Refining a nanobody against a bacterial RelE/StbE family toxin

The target, a type II toxin-antitoxin mRNA interferase: MDKPCEVYASKRFERQLNKLPRYIQSSIQAWVASVEEEGVRKVRLLKGYHDEPLRGKRRGERSVRLSRAYRLFYTEDEHESFLIIRILEVNKHDY

The starting nanobody: DVQLQASGGGSVQAGGSLRLSCVASQNISNFQSLGWYRQVPGSQRERVALIWVILPIYAGSVEGRFTISRDNAKNSIYLQMNNLKPEDSAVYYCRASQGRDYWGQGTQVTVSS

Predicted complex (target, then binder):
Amino acid sequence: MDKPCEVYASKRFERQLNKLPRYIQSSIQAWVASVEEEGVRKVRLLKGYHDEPLRGKRRGERSVRLSRAYRLFYTEDEHESFLIIRILEVNKHDY
Amino acid sequence: DVQLQASGGGSVQAGGSLRLSCVASQNISNFQSLGWYRQVPGSQRERVALIWVILPIYAGSVEGRFTISRDNAKNSIYLQMNNLKPEDSAVYYCRASQGRDYWGQGTQVTVSS
């Protein structure tokens, strides 16, 4: 049984959110809703998100594909009876 | 410490509407999560609607029928509940979080067939 998840935003992510395109805000909204309702580990199995662990400087973080151009970066920490999901930032990939 | 006062519950027939209010004792502009949960006796509280940062998030069972909003000047959050169903009957609790959780005392909503 998956632990309940609680999703928090870093201050950096808070400043980004209002400036992101609306379709990206909607994607974030859907992801957060799914994580809090079903658990991050169940949502991680959804192939469209391409949820992957990061390496090197960002070891301990994971990324989620929001669109072809945008990725969301987060950490997961266990806390007693909950998983704490902290969104660190959203980055746009330039082409 | 933040105190939350919920109000606006009542009895209504199915298809009706109610508007819940929750007033905080302090400025809510810095709260990262503000929202409503509900509980039926014998069950755990379930999330109904919340404003996460700037994004409203709804339980699937209420999406399209309920609307959450906030008024920072009044330190208040609201839940407009339309097209109510008997399954919506519960005690509704407001919650505010900025790392630590604060809960209101709850307000009863009863929807008759």
């Amino acid at each position: 049984m998956d632990k309940p998840c609680e999703v928090y935003a870093s201050k950096r992510f808070e400043r980004q959110l209002n400036k992101l395109p609306r379709y990206i805000q909607s994607s974030i909204q859907a992801w957060v809703a799914s994580v809090e309702e079903e658990g991050v580990r169940k949502v991680r199995l959804l192939k469209g998100y391409h949820d992957e662990p990061l390496r090197g400087k960002r070891r301990g973080e994971r990324s989620v594909r929001l669109s072809r151009a945008y990725r969301l970066f987060y950490t997961e920490d266990e806390h007693e009876s909950f998983l704490i999901i902290r969104i660190l930032e959203v980055n746009k990939h330039d082409y | 410490d933040v105190q939350l006062q919920a109000s606006g519950g009542g009895s209504v027939q199915a298809g009706g509407s109610l508007r819940l209010s929750c007033v905080a004792s302090q400025n809510i502009s810095n709260f990262q999560s503000l929202g409503w949960y509900r509980q039926v006796p014998g069950s755990q509280r379930e999330r109904v609607a919340l404003i996460w940062v700037i994004l409203p998030i709804y339980a699937g069972s209420v999406e399209g029928r309920f609307t959450i909003s906030r008024d920072n000047a009044k330190n208040s959050i609201y839940l407009q509940m339309n097209n109510l169903k008997p399954e919506d009957s519960a005690v509704y609790y407001c919650r505010a979080s900025q790392g630590r959780d604060y809960w209101g005392q709850g307000t009863q909503v009863t929807v008759s067939s």

The site spans helices and strands of the toxin. The nanobody's CDR2 lies against the helices, with its Trp52 packed among target Val7, Ala9, Phe13, Val32 and Ile87. Binder Arg47 and Arg95 form salt bridges with target Glu36 and Glu6, respectively. Numbering is sequential along each chain, without an antibody scheme.

All structures, and all effects on binding, are computed rather than measured. Each mutant is compared with the parent sequence, the best design up to that point.

1. S97P+G99A. Both old residues, in CDR3, only graze target Tyr8. The pair is expected to weaken the complex, so the parent stays. Pro97 packs on the tyrosine, but Ala99 finds no steady contact. Restricting the loop at two positions may cost more than that packing returns.

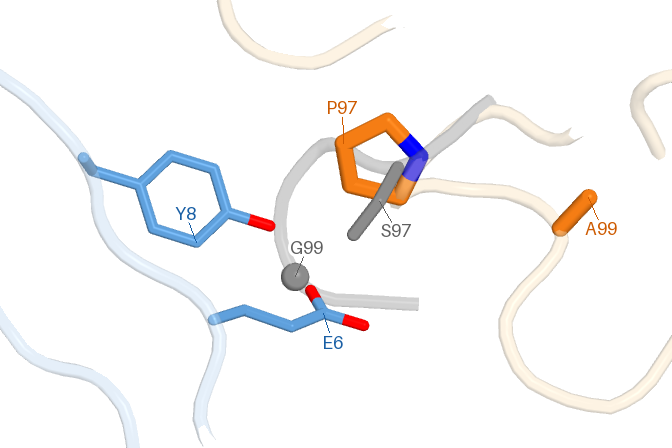
S97P+G99A near target Glu6 and Tyr8, with the old binder laid onto the new pose, old side chains gray, new ones orange and target residues blue. Throughout, dashed lines are the polar contacts of just the one model drawn; the text counts only contacts that most of the models share.

2. Q32N+S97W. In CDR1, Gln32 packs on target Tyr8 and Ala9 and hydrogen-bonds to Glu14 and the Ala9 backbone, while Ser97 skims Tyr8. The predicted interface is better, and this becomes the parent sequence. The shorter Asn32 gives up target Glu14 but bonds to the backbone of both Val7 and Ala9. Trp97 covers target Glu6, Tyr8 and Ile84, and binder Gln98 gains a hydrogen bond to Tyr8. Either the backbone pairing or the broad indole could account for the gain.

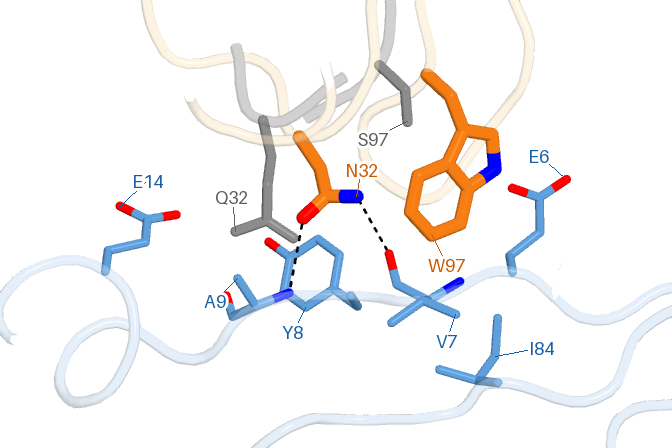
Q32N+S97W with target Glu6, Val7, Tyr8, Ala9, Glu14 and Ile84.

3. I57W. Ile57 in CDR2 rests on target Val32 and Ala33. The swap is predicted to leave the binder holding less tightly, and it is dropped. Trp57 reaches target Gln29 and Ala33 but loses Val32, suggesting that a compact aliphatic group suits this patch better.

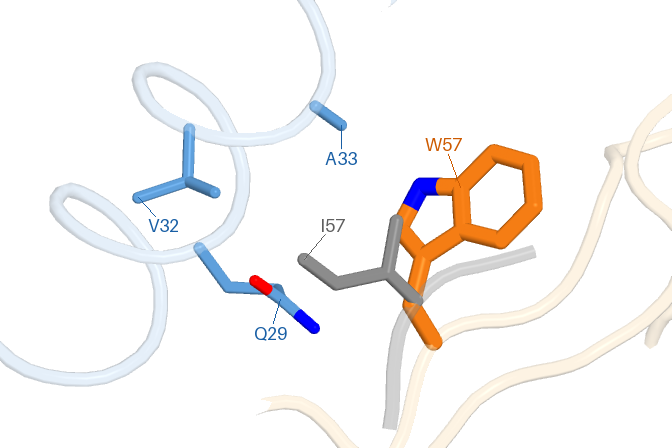
I57W beside target Gln29, Val32 and Ala33.

4. Q98N. Gln98 in CDR3 hydrogen-bonds to target Tyr8. With the swap, the modelled complex appears more stable, and Asn98 is carried forward. The shorter amide hardly reaches the tyrosine, so the contacts do not explain the improvement.

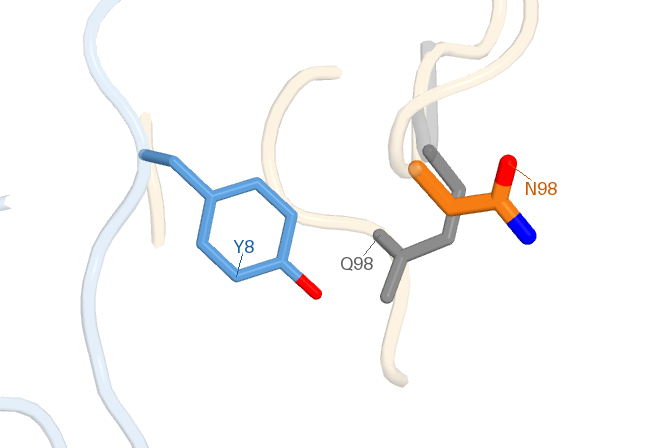
Q98N next to target Tyr8.

5. N32I+R100N. Asn32 bonds to the target backbone at Val7 and Ala9, whereas Arg100 in CDR3 has no lasting partner. Predicted affinity falls sharply, and the parent stands. The mutant has no reliable docking position. Isoleucine cannot make side-chain hydrogen bonds, a plausible cause, though the second swap may contribute.

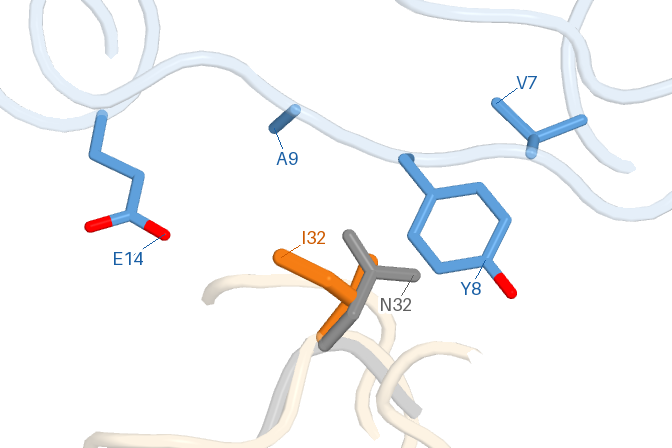
N32I with target Val7, Tyr8, Ala9 and Glu14.

6. L55T. Leu55 in CDR2 lies against target Leu17 and Gln29. The computed consequence is much weaker binding, so leucine stays. This swap alone leaves the binding mode uncertain. Threonine is presumably too short and polar to fill the space between those residues.

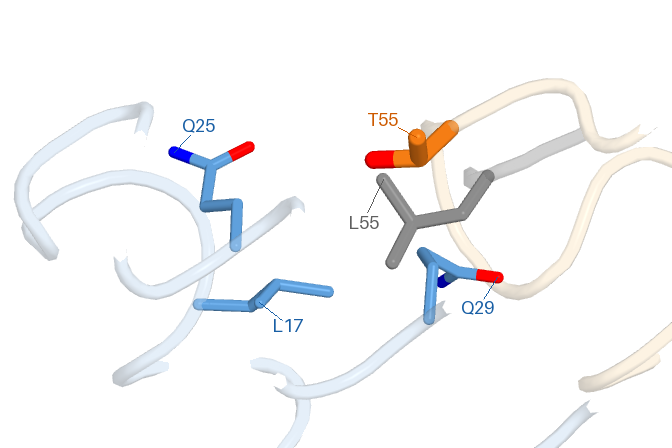
L55T near target Leu17, Gln25 and Gln29.

7. L50W+P56D+N98V. In CDR2, Leu50 brushes target Glu36 and the Pro56 backbone bonds to target Gln29, while Asn98 grazes Tyr8. The trio is expected to weaken the complex greatly and is discarded. None of the new side chains makes a firm contact, and the backbone bond disappears. Binder Ile57 shifts from target Ala33 to Gln29, and Trp97 from Tyr8 to Phe82, hinting that the whole nanobody sits differently.

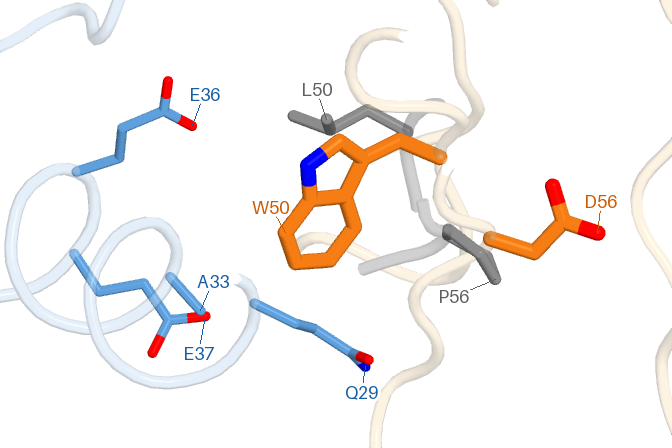
P56D and L50W with target Gln29, Ala33, Glu36 and Glu37.

8. W97S+N98D. Trp97 packs on target Glu6 and Tyr8, with Asn98 at the edge of the tyrosine. The computed interface is far worse, and the parent is kept. Ser97 hydrogen-bonds to Tyr8, Asp98 scarcely touches it, and binder Asp101 now sits near the like-charged target Glu6. Lost packing and repulsion may both matter.

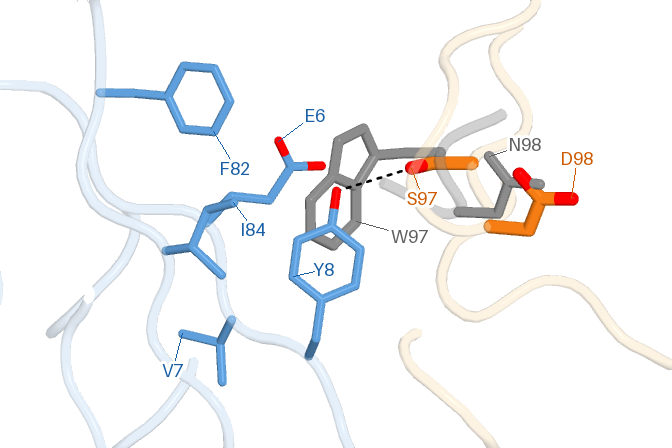
W97S+N98D with target Glu6, Val7, Tyr8, Phe82 and Ile84.

9. R95H+W97K. These CDR3 residues both meet target Glu6, Arg95 through its salt bridge and Trp97 through packing that extends to Tyr8. The mutant is predicted to bind far less tightly and is set aside. No convincing complex forms in the model. Histidine is short and mostly neutral, so the salt bridge presumably goes along with the indole.

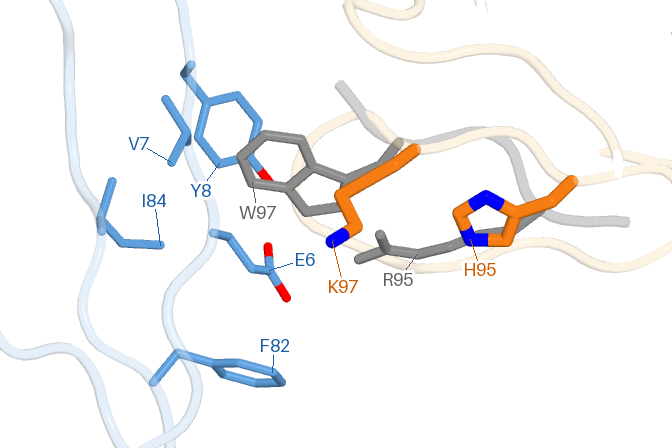
R95H+W97K near target Glu6, Val7, Tyr8, Phe82 and Ile84.

10. N32H+L50V+I57L. Asn32 pairs with the target backbone, Leu50 skims target Glu36, and Ile57 covers Val32 and Ala33. The modelled complex appears much less stable, so none is kept. His32 behaves like the original glutamine, bonding to target Ala9 and Glu14 but missing Val7. Val50 has no steady contact, Leu57 moves to target Gln29, and binder Trp52 loses target Ile28. Both the strand and helix contacts seem to suffer, and no single swap can be blamed.

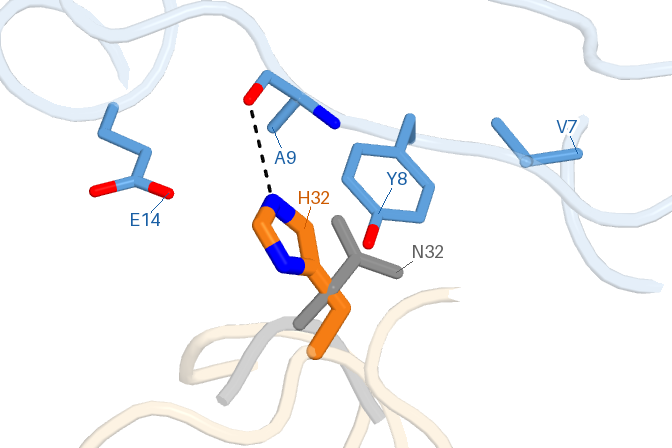
N32H with target Val7, Tyr8, Ala9 and Glu14.

11. N32D+R95S. Asn32 holds the target backbone at Val7 and Ala9, and Arg95 pairs with Glu6. Predicted affinity drops steeply, leaving the parent in place. The mutant finds no dependable orientation. Aspartate keeps asparagine's shape but loses its hydrogen-bond donor, and together the swaps make the binder more negative near the target's glutamates, which is probably unfavorable.

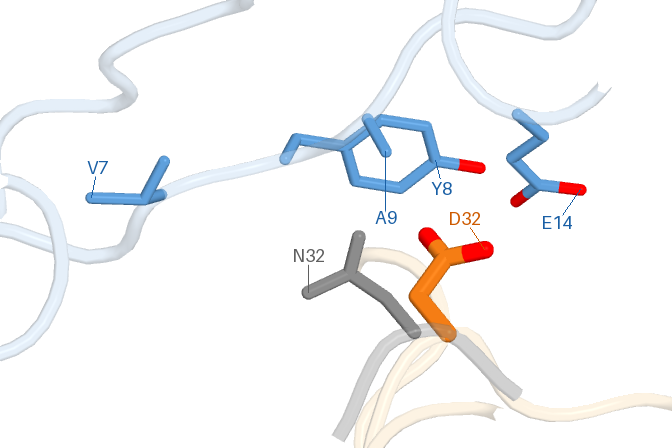
N32D, laid onto the parent's pose, with target Val7, Tyr8, Ala9 and Glu14.

12. V53P+P56I. In CDR2, Val53 packs on target Glu14 and Leu17, and the Pro56 backbone bonds to Gln29. The computed result is greatly weakened binding, and both swaps are dropped. There are no trustworthy contacts to inspect, but relocating a proline could distort the loop that presents Trp52 and Leu55.

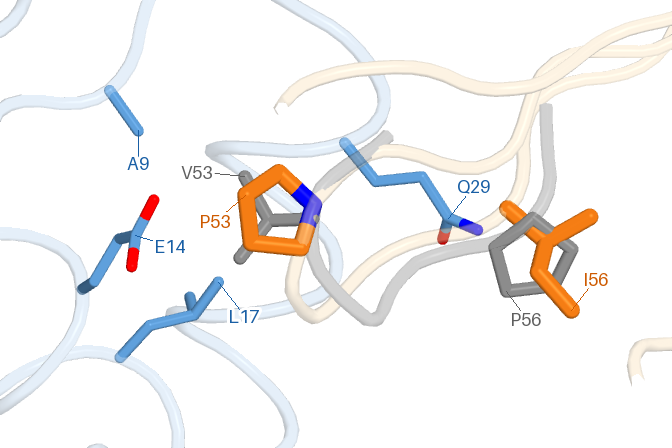
V53P+P56I, laid onto the parent's pose, with target Ala9, Glu14, Leu17 and Gln29.

13. W97K. Trp97, lying on target Glu6 and Tyr8, is now changed alone. This is expected to weaken the complex severely, so tryptophan stays. Lys97 forms a salt bridge with Glu6 and still packs on Tyr8. An added charge pair apparently cannot replace a broad, rigid ring here.

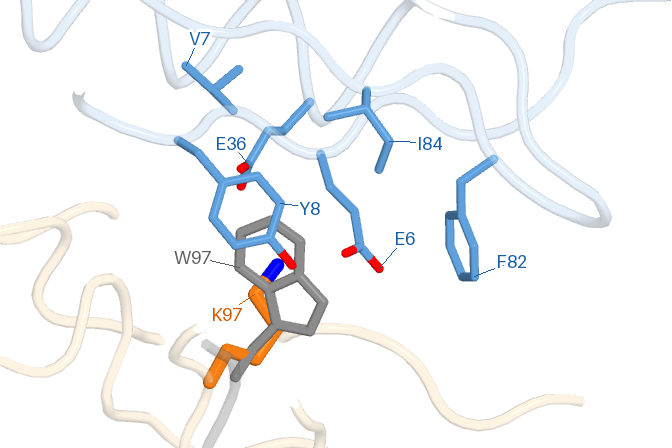
W97K with target Glu6, Val7, Tyr8, Glu36, Phe82 and Ile84.

14. I54A+I57Y+G99N. Ile54 in CDR2 packs on target Leu17 and Asn18, Ile57 on Val32 and Ala33, and Gly99 just reaches Tyr8. The predicted interface is far worse, and the parent remains. The mutant cannot be placed with confidence. Alanine removes bulk and offers no side-chain hydrogen bond, and tyrosine may fit as poorly as Trp57, but the effects cannot be separated.

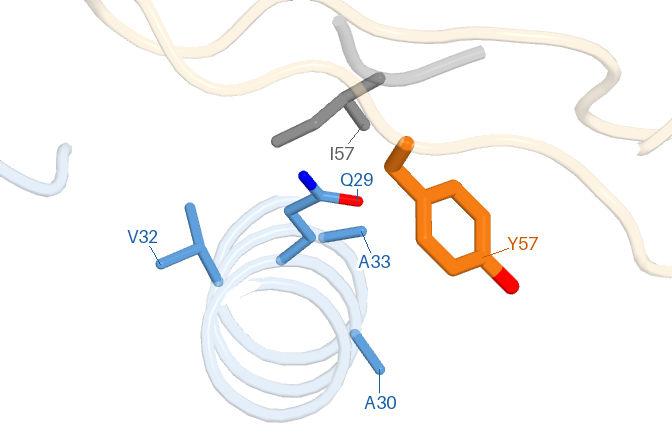
I57Y near target Gln29, Ala30, Val32 and Ala33.

15. N30D+G99V. Asn30 in CDR1 has no steady contact, and Gly99 skims target Tyr8. This mutant is predicted to bind more tightly and becomes the parent sequence. Asp30 still has no partner, while Val99 packs on target Tyr8, His79 and Ile84, a patch Ala99 did not engage. That packing is the likelier source of the gain, though valine is not tested alone.

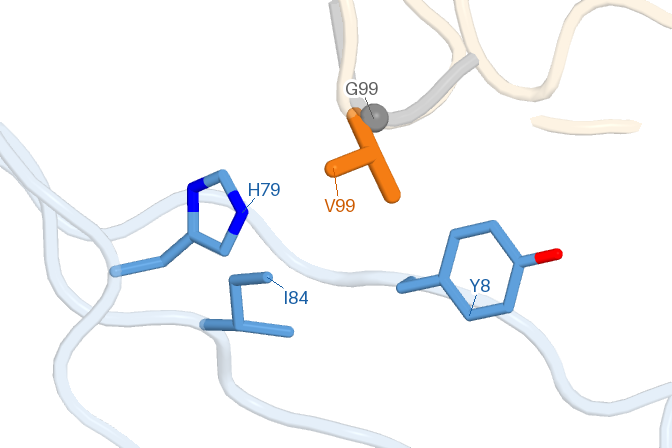
G99V with target Tyr8, His79 and Ile84.

16. L50T+I54T+P56F. Leu50 brushes target Glu36, Ile54 packs on Leu17 and Asn18, and the Pro56 backbone bonds to Gln29. The modelled complex appears more stable, and all three are kept. Thr50 has no steady contact, Thr54 hydrogen-bonds to target Asn18, and Phe56 preserves the backbone bond. Binder Trp97 picks up target Ile84 and Asp101 packs on Phe82, while Arg47 loses a bond to the Ala33 backbone. A hydroxyl plausibly suits the polar Asn18, but the credit belongs to the set.

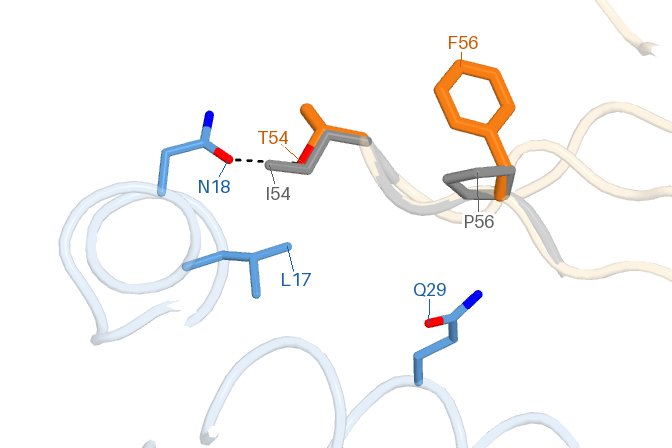
I54T and P56F with target Leu17, Asn18 and Gln29.

The best design carries N30D+Q32N+L50T+I54T+P56F+S97W+Q98N+G99V. It is predicted to bind far better than the start, with a confidently modelled interface.

Its sequence: DVQLQASGGGSVQAGGSLRLSCVASQNISDFNSLGWYRQVPGSQRERVATIWVTLFIYAGSVEGRFTISRDNAKNSIYLQMNNLKPEDSAVYYCRAWNVRDYWGQGTQVTVSS

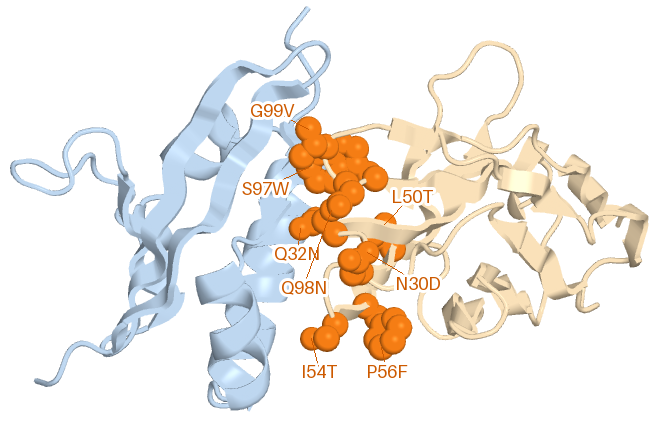
The final complex, with the target pale blue, the binder pale orange and side chains that differ from the start as orange spheres.

The predictions favor a binder that grips both the toxin's strands and its helices. On the strands, they favor a short neutral amide at binder position 32 for the target's Val7 and Ala9 backbone, tryptophan at 97, and a branched hydrophobe at 99, the last two covering target Tyr8 and Ile84. Toward the helices, they favor leucine at 55 and isoleucine at 57, with a backbone bond from 56 to target Gln29 and perhaps threonine at 54 for target Asn18. Binder Trp52 and Arg47 persist throughout but are never varied, and the Arg95 salt bridge looks worth keeping, although it is only changed alongside other swaps.

The predictions argue against threonine at 55, a bulky aromatic at 57, and lysine or probably serine at 97. With less certainty, they also discourage proline at 53 and shifts toward negative charge near target Glu6.